The target is a 4'-phosphopantetheinyl transferase family protein from Leuconostoc gelidum.

Target sequence: MIHLMIEDINENSERLILNEISLIYPDLHDIKFFKDRFNKPHIFANGKEKIWCSISHKEILKLIVLSDSVIGIDVESKIIKSELSYLFHNAEQMLMNNHESISLTLMWTLKEAAAKSIGLGLTFGINSVYIYLIDKKCVEFISTKTGFQYMGRYYIFKVKKYIISIIYNVERINYER

Starting minibinder sequence: MPVVPTPAENIWNTEDGLLVKDGDKYVLFYVKDDKQKALIKDSKDDELDDDKAIVISGFRLII

Backbone model:
Amino acid sequence: MIHLMIEDINENSERLILNEISLIYPDLHDIKFFKDRFNKPHIFANGKEKIWCSISHKEILKLIVLSDSVIGIDVESKIIKSELSYLFHNAEQMLMNNHESISLTLMWTLKEAAAKSIGLGLTFGINSVYIYLIDKKCVEFISTKTGFQYMGRYYIFKVKKYIISIIYNVERINYER
Amino acid sequence: MPVVPTPAENIWNTEDGLLVKDGDKYVLFYVKDDKQKALIKDSKDDELDDDKAIVISGFRLII
């Protein structure tokens, strides 16, 4: 279950998160919120990280997701020009060539959401992950820092120029069986 | 087959914004003039009436 908060850019994220957690998880106590050195938010309850969150903002919008599983969110509003397609991994370019519904901006938002879900964030750049599979239910991607493969489910929301990507239930793929 | 991610149950991407079913009514979330707005609709097909929308500071969804 995912709780999506669409907020005004000027709201305080920590206050919103702590208030929402008290409503969603009334049995949890001793809740701590902090951002690590990569600006990734962490939520601890009873000394353990039990709630995952991700935050993204663009212009007037602040987006916050809370989940009981690994999650990432990103929002973008700018159209990425076709001349910049070469910046994407070859696998990503093939996905976009095979599916006209996947724009450069959409692929960018998916990549950012994926990177945030596994703790890489924007500090490692657009090349920190690449997406090699998108179907109706799932997305699969690779960390370029570790070589680990991941699978998650996803949602895409569109509000005029804003494209919002959520990747959730993110798990590392098991190579051997 | 197109890879067009669908929104969650009872949530639709529309030309104007996010349409959300809330009981027997609908709520359209959208952005206009750098403001977040909500419009309550009785049916999906009701036209956008910006004069009846309210400016909001937050919108919550469970997915």
């Amino acid at each position: 279950m995912i709780h999506l908060m669409i907020e005004d850019i000027n709201e305080n994220s920590e206050r919103l998160i702590l208030n929402e957690i008290s409503l969603i998880y009334p049995d949890l106590h001793d809740i701590k919120f902090f951002k690590d050195r990569f600006n990734k938010p962490h939520i601890f309850a009873n000394g353990k990280e039990k709630i995952w969150c991700s935050i993204s903002h663009k212009e007037i919008l602040k987006l916050i997701v809370l989940s009981d599983s690994v999650i990432g969110i990103d929002v973008e509003s700018k159209i990425i020009k076709s001349e910049l397609s070469y910046l994407f991994h070859n696998a990503e370019q093939m996905l976009m060539n095979n599916h006209e519904s996947i724009s450069l901006t959409l692929m960018w938002t998916l990549k950012e959401a994926a990177a945030k879900s596994i703790g890489l964030g924007l500090t490692f750049g657009i090349n920190s992950v690449y997406i090699y599979l998108i179907d109706k239910k799932c997305v699969e991607f690779i960390s370029t820092k570790t070589g680990f493969q991941y699978m998650g489910r996803y949602y895409i929301f569109k509000v005029k120029k804003y494209i919002i990507s959520i990747i959730y239930n993110v798990e590392r793929i098991n190579y051997e069986r | 087959m197109p890879v067009v991610p669908t929104p969650a149950e009872n949530i639709w991407n529309t030309e104007d914004g996010l349409l959300v079913k809330d009981g027997d009514k609908y709520v359209l979330f959208y952005v206009k003039d750098d403001k977040q707005k909500a419009l309550i609709k009785d049916s999906k097909d009701d036209e956008l009436d910006d004069d009846k929308a309210i400016v909001i500071s937050g919108f919550r969804l469970i997915i």

All structures and binding effects described here are model predictions, and experiments might show something different.

## Variant 1: R60M

The binder mutation R60M is expected to reduce affinity greatly. In the starting design, R60 projects from the binder's sixth strand, lies against target M5 and forms salt bridges with target E7 and E20. Methionine is similarly long and flexible but uncharged, so the loss of these ion pairs is a likely cause, although the variant cannot be placed reliably on the target. The starting design remains the parent sequence.

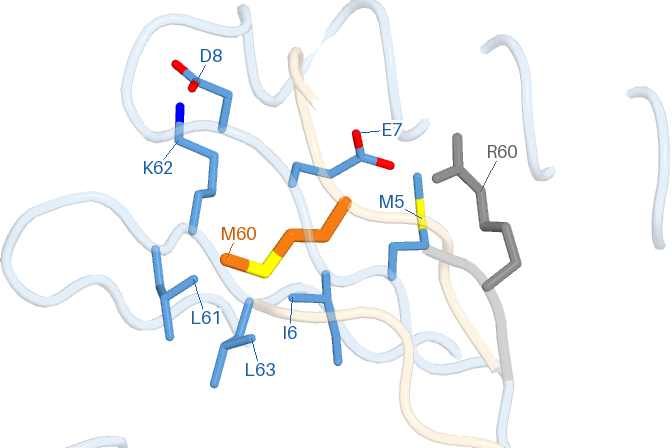
R60M overlaid on the parent pose near target M5, E7 and L61, with the old side chain in gray, the new one in orange and target residues in blue. Only one of the repeated predictions is pictured each time, with dashes for its possible hydrogen bonds; the description keeps to bonds found in a majority of the models.

## Variant 2: L18Q

With L18Q, in the binder's third strand, predicted affinity decreases. L18 rests against the hydrophobic target residues F157 and V159, whereas Q18 makes no consistent contact and the binder adopts a different pose. A polar amide probably suits this nonpolar patch poorly, and the mutation is dropped.

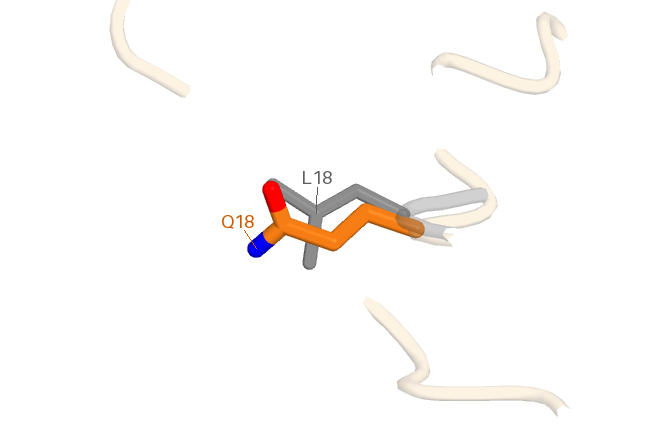
L18Q, with the parent binder overlaid on the variant's pose and no target residue close enough to draw.

## Variant 3: F59I

F59I, in the sixth strand, leaves predicted affinity essentially unchanged. Both residues form a backbone hydrogen bond with target I6 and lie against it, and the variant adds a contact between binder V31 and target L61. The aromatic ring thus appears dispensable when another hydrophobic, strand-compatible residue takes its place. The parent sequence keeps F59.

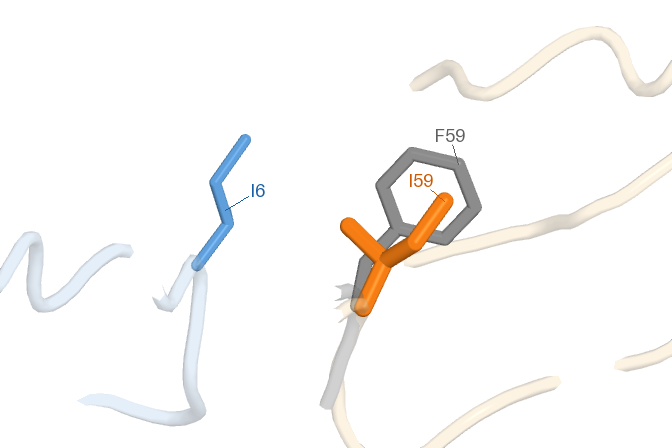
F59I beside target I6.

## Variant 4: P7G, L18Y and R60Y

Together, P7G, L18Y and R60Y are expected to reduce affinity. In the parent sequence, the loop residue P7 touches target F157, L18 meets F157 and V159, and R60 contacts M5 and pairs with E7 and E20. The pose changes, and none of the replacements holds a stable contact with the target. Hydrophobic contacts and charge pairing disappear at once, so the decrease cannot be assigned to one mutation. None is retained.

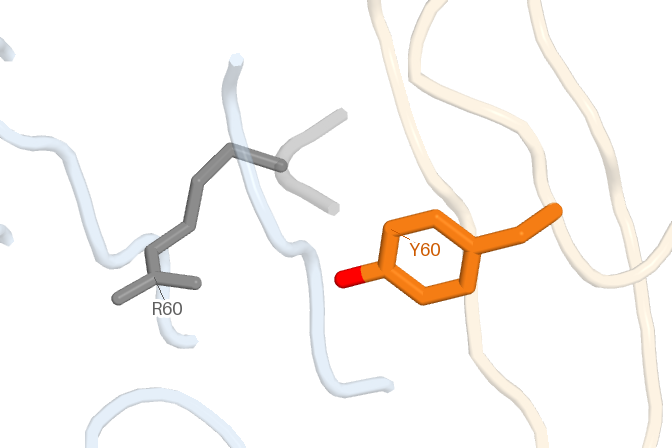
R60Y, with the parent binder overlaid on the variant's pose and no target residue within drawing range.

## Variant 5: Q36M

Predicted affinity increases with Q36M, in the binder's fifth strand. Q36 forms a hydrogen bond to the backbone of target E7 and touches target L61. M36 gives up that bond but lies across I6, E7, D8 and L61, while binder V31 also gains contact with target L61. The broader fit of a flexible, nonpolar side chain seems to outweigh the lost polar interaction. This variant becomes the parent sequence.

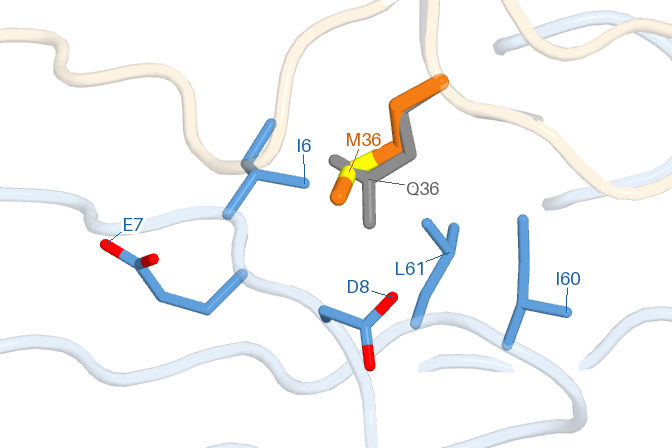
Q36M among target I6, E7, D8, I60 and L61.

## Variant 6: P7W, G17R and I62S

Combining P7W, G17R and I62S sharply decreases predicted affinity. In the parent sequence, P7 meets target F157, G17 in the third strand only grazes K158 and V159, and I62 in the sixth strand lies against M1 and H3. The variant has no reliable binding geometry from which to read new contacts. Added bulk at position 7, a positive charge near target K158 and a smaller, polar residue at position 62 could each contribute. All three mutations are discarded.

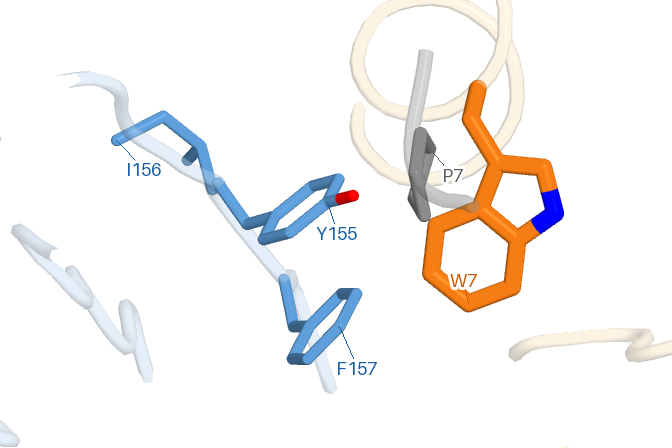
P7W overlaid on the parent pose, beside target Y155, I156 and F157.

## Variant 7: D16S, Y30K and V31I

For D16S, Y30K and V31I together, a large reduction in affinity is expected. The loop residue D16 lies at the edge of contact with target K160. In the fourth strand, Y30 brushes V159 and V31 sits against target L61 and Y162. The variant's placement is too uncertain to show what replaces these contacts. Lysine might destabilize the binder's sheet, or isoleucine might crowd the site occupied by valine, but the effects cannot be separated. The parent sequence is kept.

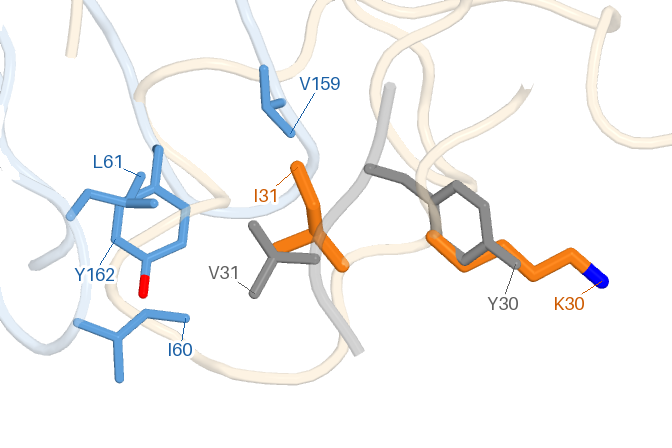
V31I and Y30K overlaid on the parent pose, near target I60, L61, V159 and Y162.

## Variant 8: P2I, K32E and I40T

The set P2I, K32E and I40T is expected to enhance affinity. P2, in the first strand, has only marginal contact with target H99 and S101, and I2 has no consistent partner. Positions 32 and 40, in the fourth and fifth strands, make no lasting target contact before or after mutation. Elsewhere, binder P5 loses its contact with Y154, and binder E15 and S57 lose backbone hydrogen bonds to K160 and D8, respectively. The contacts do not explain the gain, and no single mutation can be credited. All three enter the parent sequence.

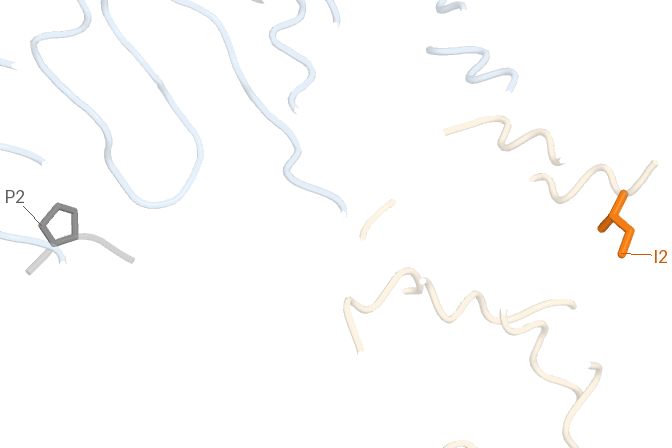
P2I, with the parent binder overlaid on the variant's pose and no target residue near enough to show.

## Variant 9: I63K

Predicted affinity decreases steeply with I63K, at the binder's C-terminus. I63 ends the sixth strand, forming a backbone hydrogen bond with target I2 and nestling against Y155 and F157. The lysine variant is not modelled in any dependable pose. A charged side chain is probably a poor match for this aromatic surface, and I63 is retained.

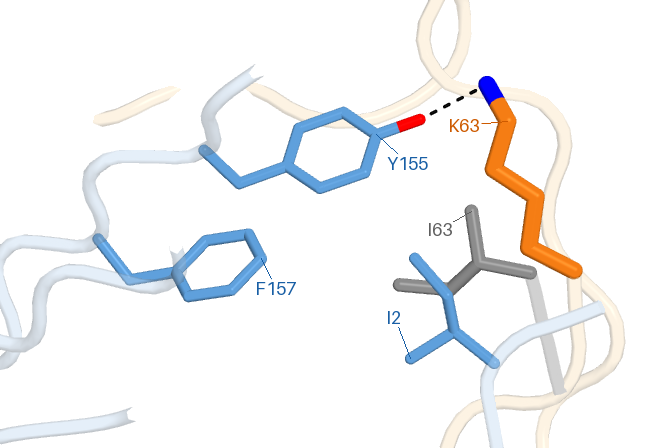
I63K near target I2, Y155 and F157.

## Variant 10: R60Y

Introduced alone, R60Y is expected to reduce affinity. R60 lies against target M5 and E20 and forms salt bridges with E7 and E20. Y60 still touches M5 and E20, adds contact with H3 and forms hydrogen bonds to H3 and E20, but cannot make ion pairs. Taken with R60M, this suggests that the two target glutamates favor a positive charge, for which neutral hydrogen bonds do not fully compensate. Arginine stays.

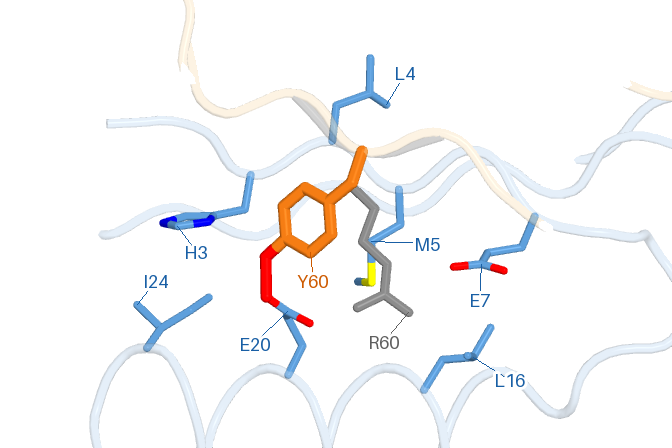
R60Y surrounded by target residues including H3, M5, E7 and E20.

## Variant 11: M36I

M36I produces a large decrease in predicted affinity. M36 spans target I6, E7, D8 and L61, while I36 keeps E7 and L61, gains I60 and loses I6 and D8. Binder F29 also loses I6 and V159, and the salt bridge from R60 to E7 disappears. New interactions of binder L18 with V159, S57 with the D8 backbone and I63 with target I2 apparently do not compensate. Hydrophobicity alone seems insufficient here, since the shorter, β-branched isoleucine may fit less well than methionine. M36 is kept.

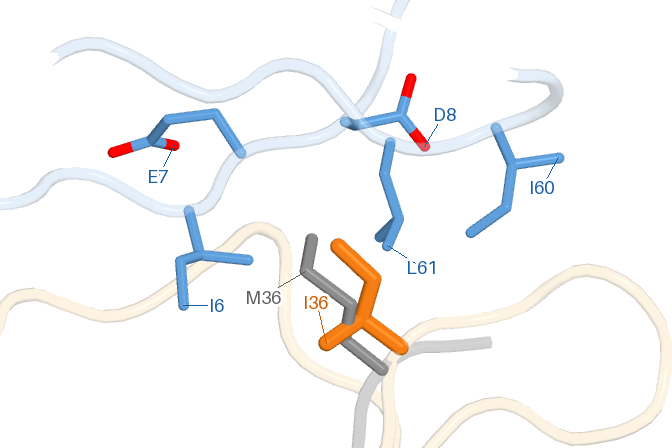
M36I beside target I6, E7, D8, I60 and L61.

## Variant 12: P5E

With P5E, in the first strand, predicted affinity increases. Neither P5 in the current parent sequence nor E5 maintains contact with the target, and the only addition is a contact between binder L61 and target F157. Replacing proline restores a backbone NH and might regularize the strand, but any such effect is indirect and conjectural. P5E is carried forward.

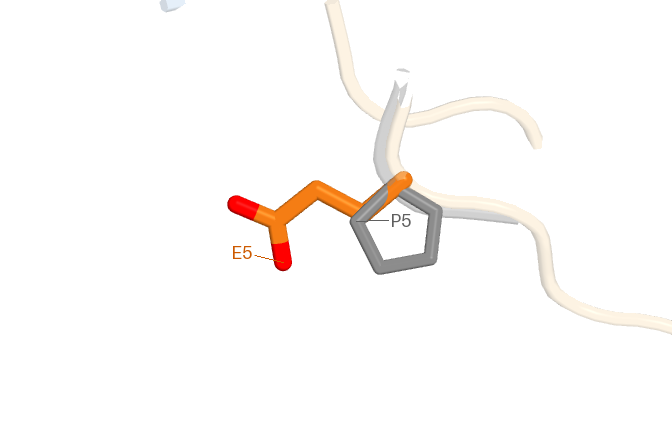
P5E, with no target residue close enough to appear.

## Variant 13: A8L, N13S and S57K

A8L, N13S and S57K in combination are expected to reduce affinity. In a loop, A8 touches target Y155, and L8 extends to F157 as well. N13, in the second strand, forms hydrogen bonds to the backbone of I156 and K158 and lies against F157 and K158, whereas the shorter S13 retains only the interactions with K158. Loop position 57 skims E7 and D8 as either serine or lysine, and binder L61 loses F157. This variant alone does not reveal which change is costly, and the parent sequence stands.

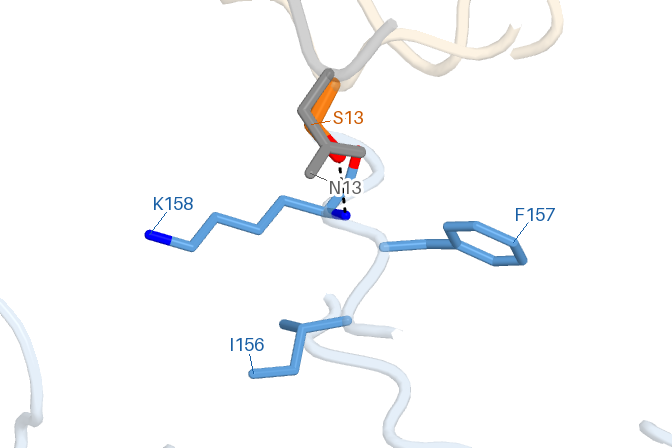
N13S alongside target I156, F157 and K158.

## Variant 14: I62P

The mutation I62P markedly decreases predicted affinity. I62 rests on target M1 and H3, but P62 makes only glancing contact with M1, I2 and H3. Binder R60 loses its close fit against E20, and binder L61 loses F157, although S57 gains a backbone hydrogen bond with D8 and I63 gains contact with target I2. Proline lacks a backbone NH and restricts the chain's geometry, so it probably distorts the strand that pairs with the target. The mutation is not adopted.

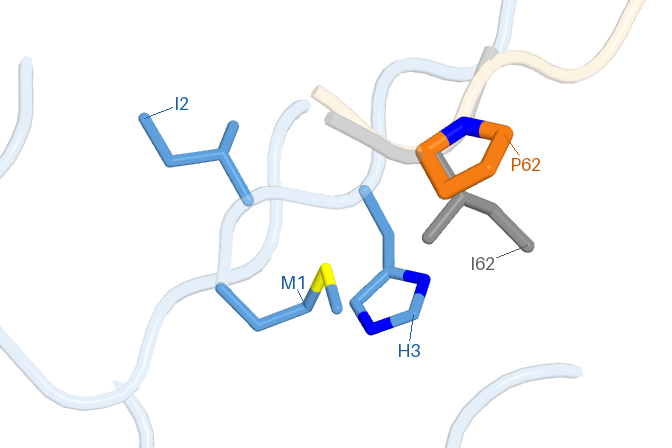
I62P next to target M1, I2 and H3.

## Variant 15: D16Y

D16Y is expected to have little effect on affinity. Both aspartate and tyrosine make only marginal contact with target K160 from this binder loop. Tolerance of such different side chains suggests that the position is peripheral and that its negative charge contributes little. The parent sequence keeps D16.

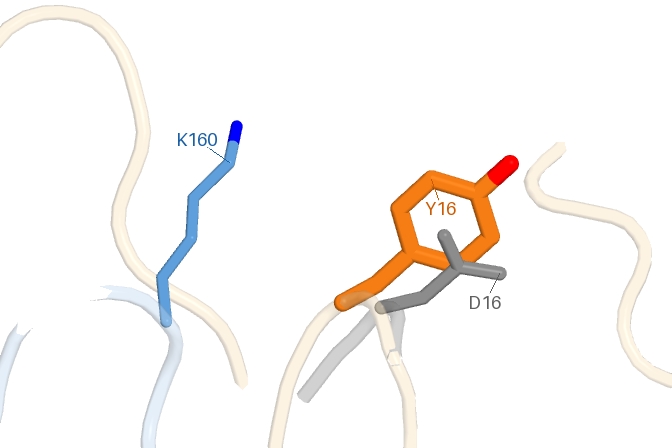
D16Y near target K160.

## Variant 16: N13S

For N13S on its own, predicted affinity stays about the same. Serine keeps the hydrogen bond and contact with target K158 but loses the bond to I156 and the contact with F157, and binder L61 again loses F157. These interactions therefore appear dispensable, which also weakens the L61 contact as an explanation for the effect of P5E. The decrease in variant 13 more likely involves A8L, S57K or an interplay among its mutations. N13 is retained.

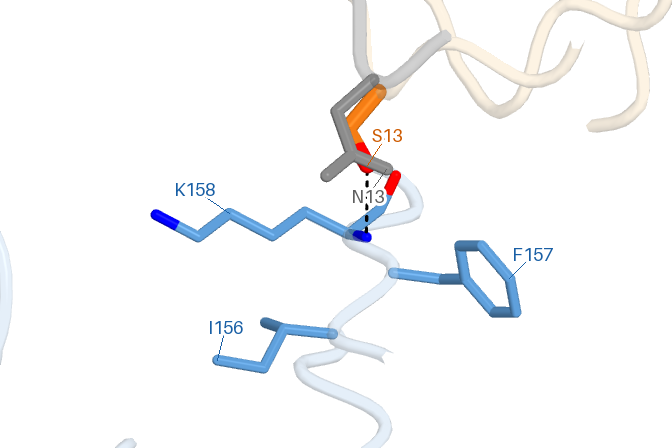
The single mutation N13S beside target I156, F157 and K158.

## The resulting design and the target's preferences

The best design is variant 12, which carries P2I, P5E, K32E, Q36M and I40T. Its interface is modelled with confidence, and its predicted affinity is far higher than that of the starting design.

Final sequence: MIVVETPAENIWNTEDGLLVKDGDKYVLFYVEDDKMKALTKDSKDDELDDDKAIVISGFRLII

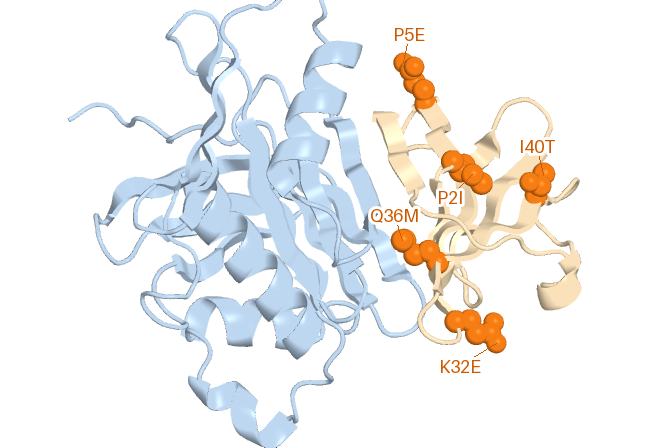
The final complex, with the target in pale blue, the binder in pale orange and side chains that differ from the start as orange spheres.

The predictions favor a binder whose last strand pairs with the target's N-terminal strand, through backbone hydrogen bonds from binder positions 59, 61 and 63 to target I6, L4 and I2. Along this strand, they favor a hydrophobic residue at 59, where phenylalanine and isoleucine perform alike, arginine at 60 facing target E7 and E20, and isoleucine at 62 and 63. Methionine is the preferred residue tested at 36, reaching across target I6, E7, D8 and L61. Leucine at 18 suits the surface at target F157, while binder F29 and V31 supply further nonpolar contacts that are not tested individually. Position 13 tolerates serine and position 16 tyrosine, and the mutations kept at 2, 5, 32 and 40 suggest that residues outside the interface also matter.

The predictions disfavor removing the positive charge at 60, placing glutamine at 18 or lysine at 63 against hydrophobic target surface, substituting β-branched isoleucine at 36, and interrupting the pairing strand with proline at 62.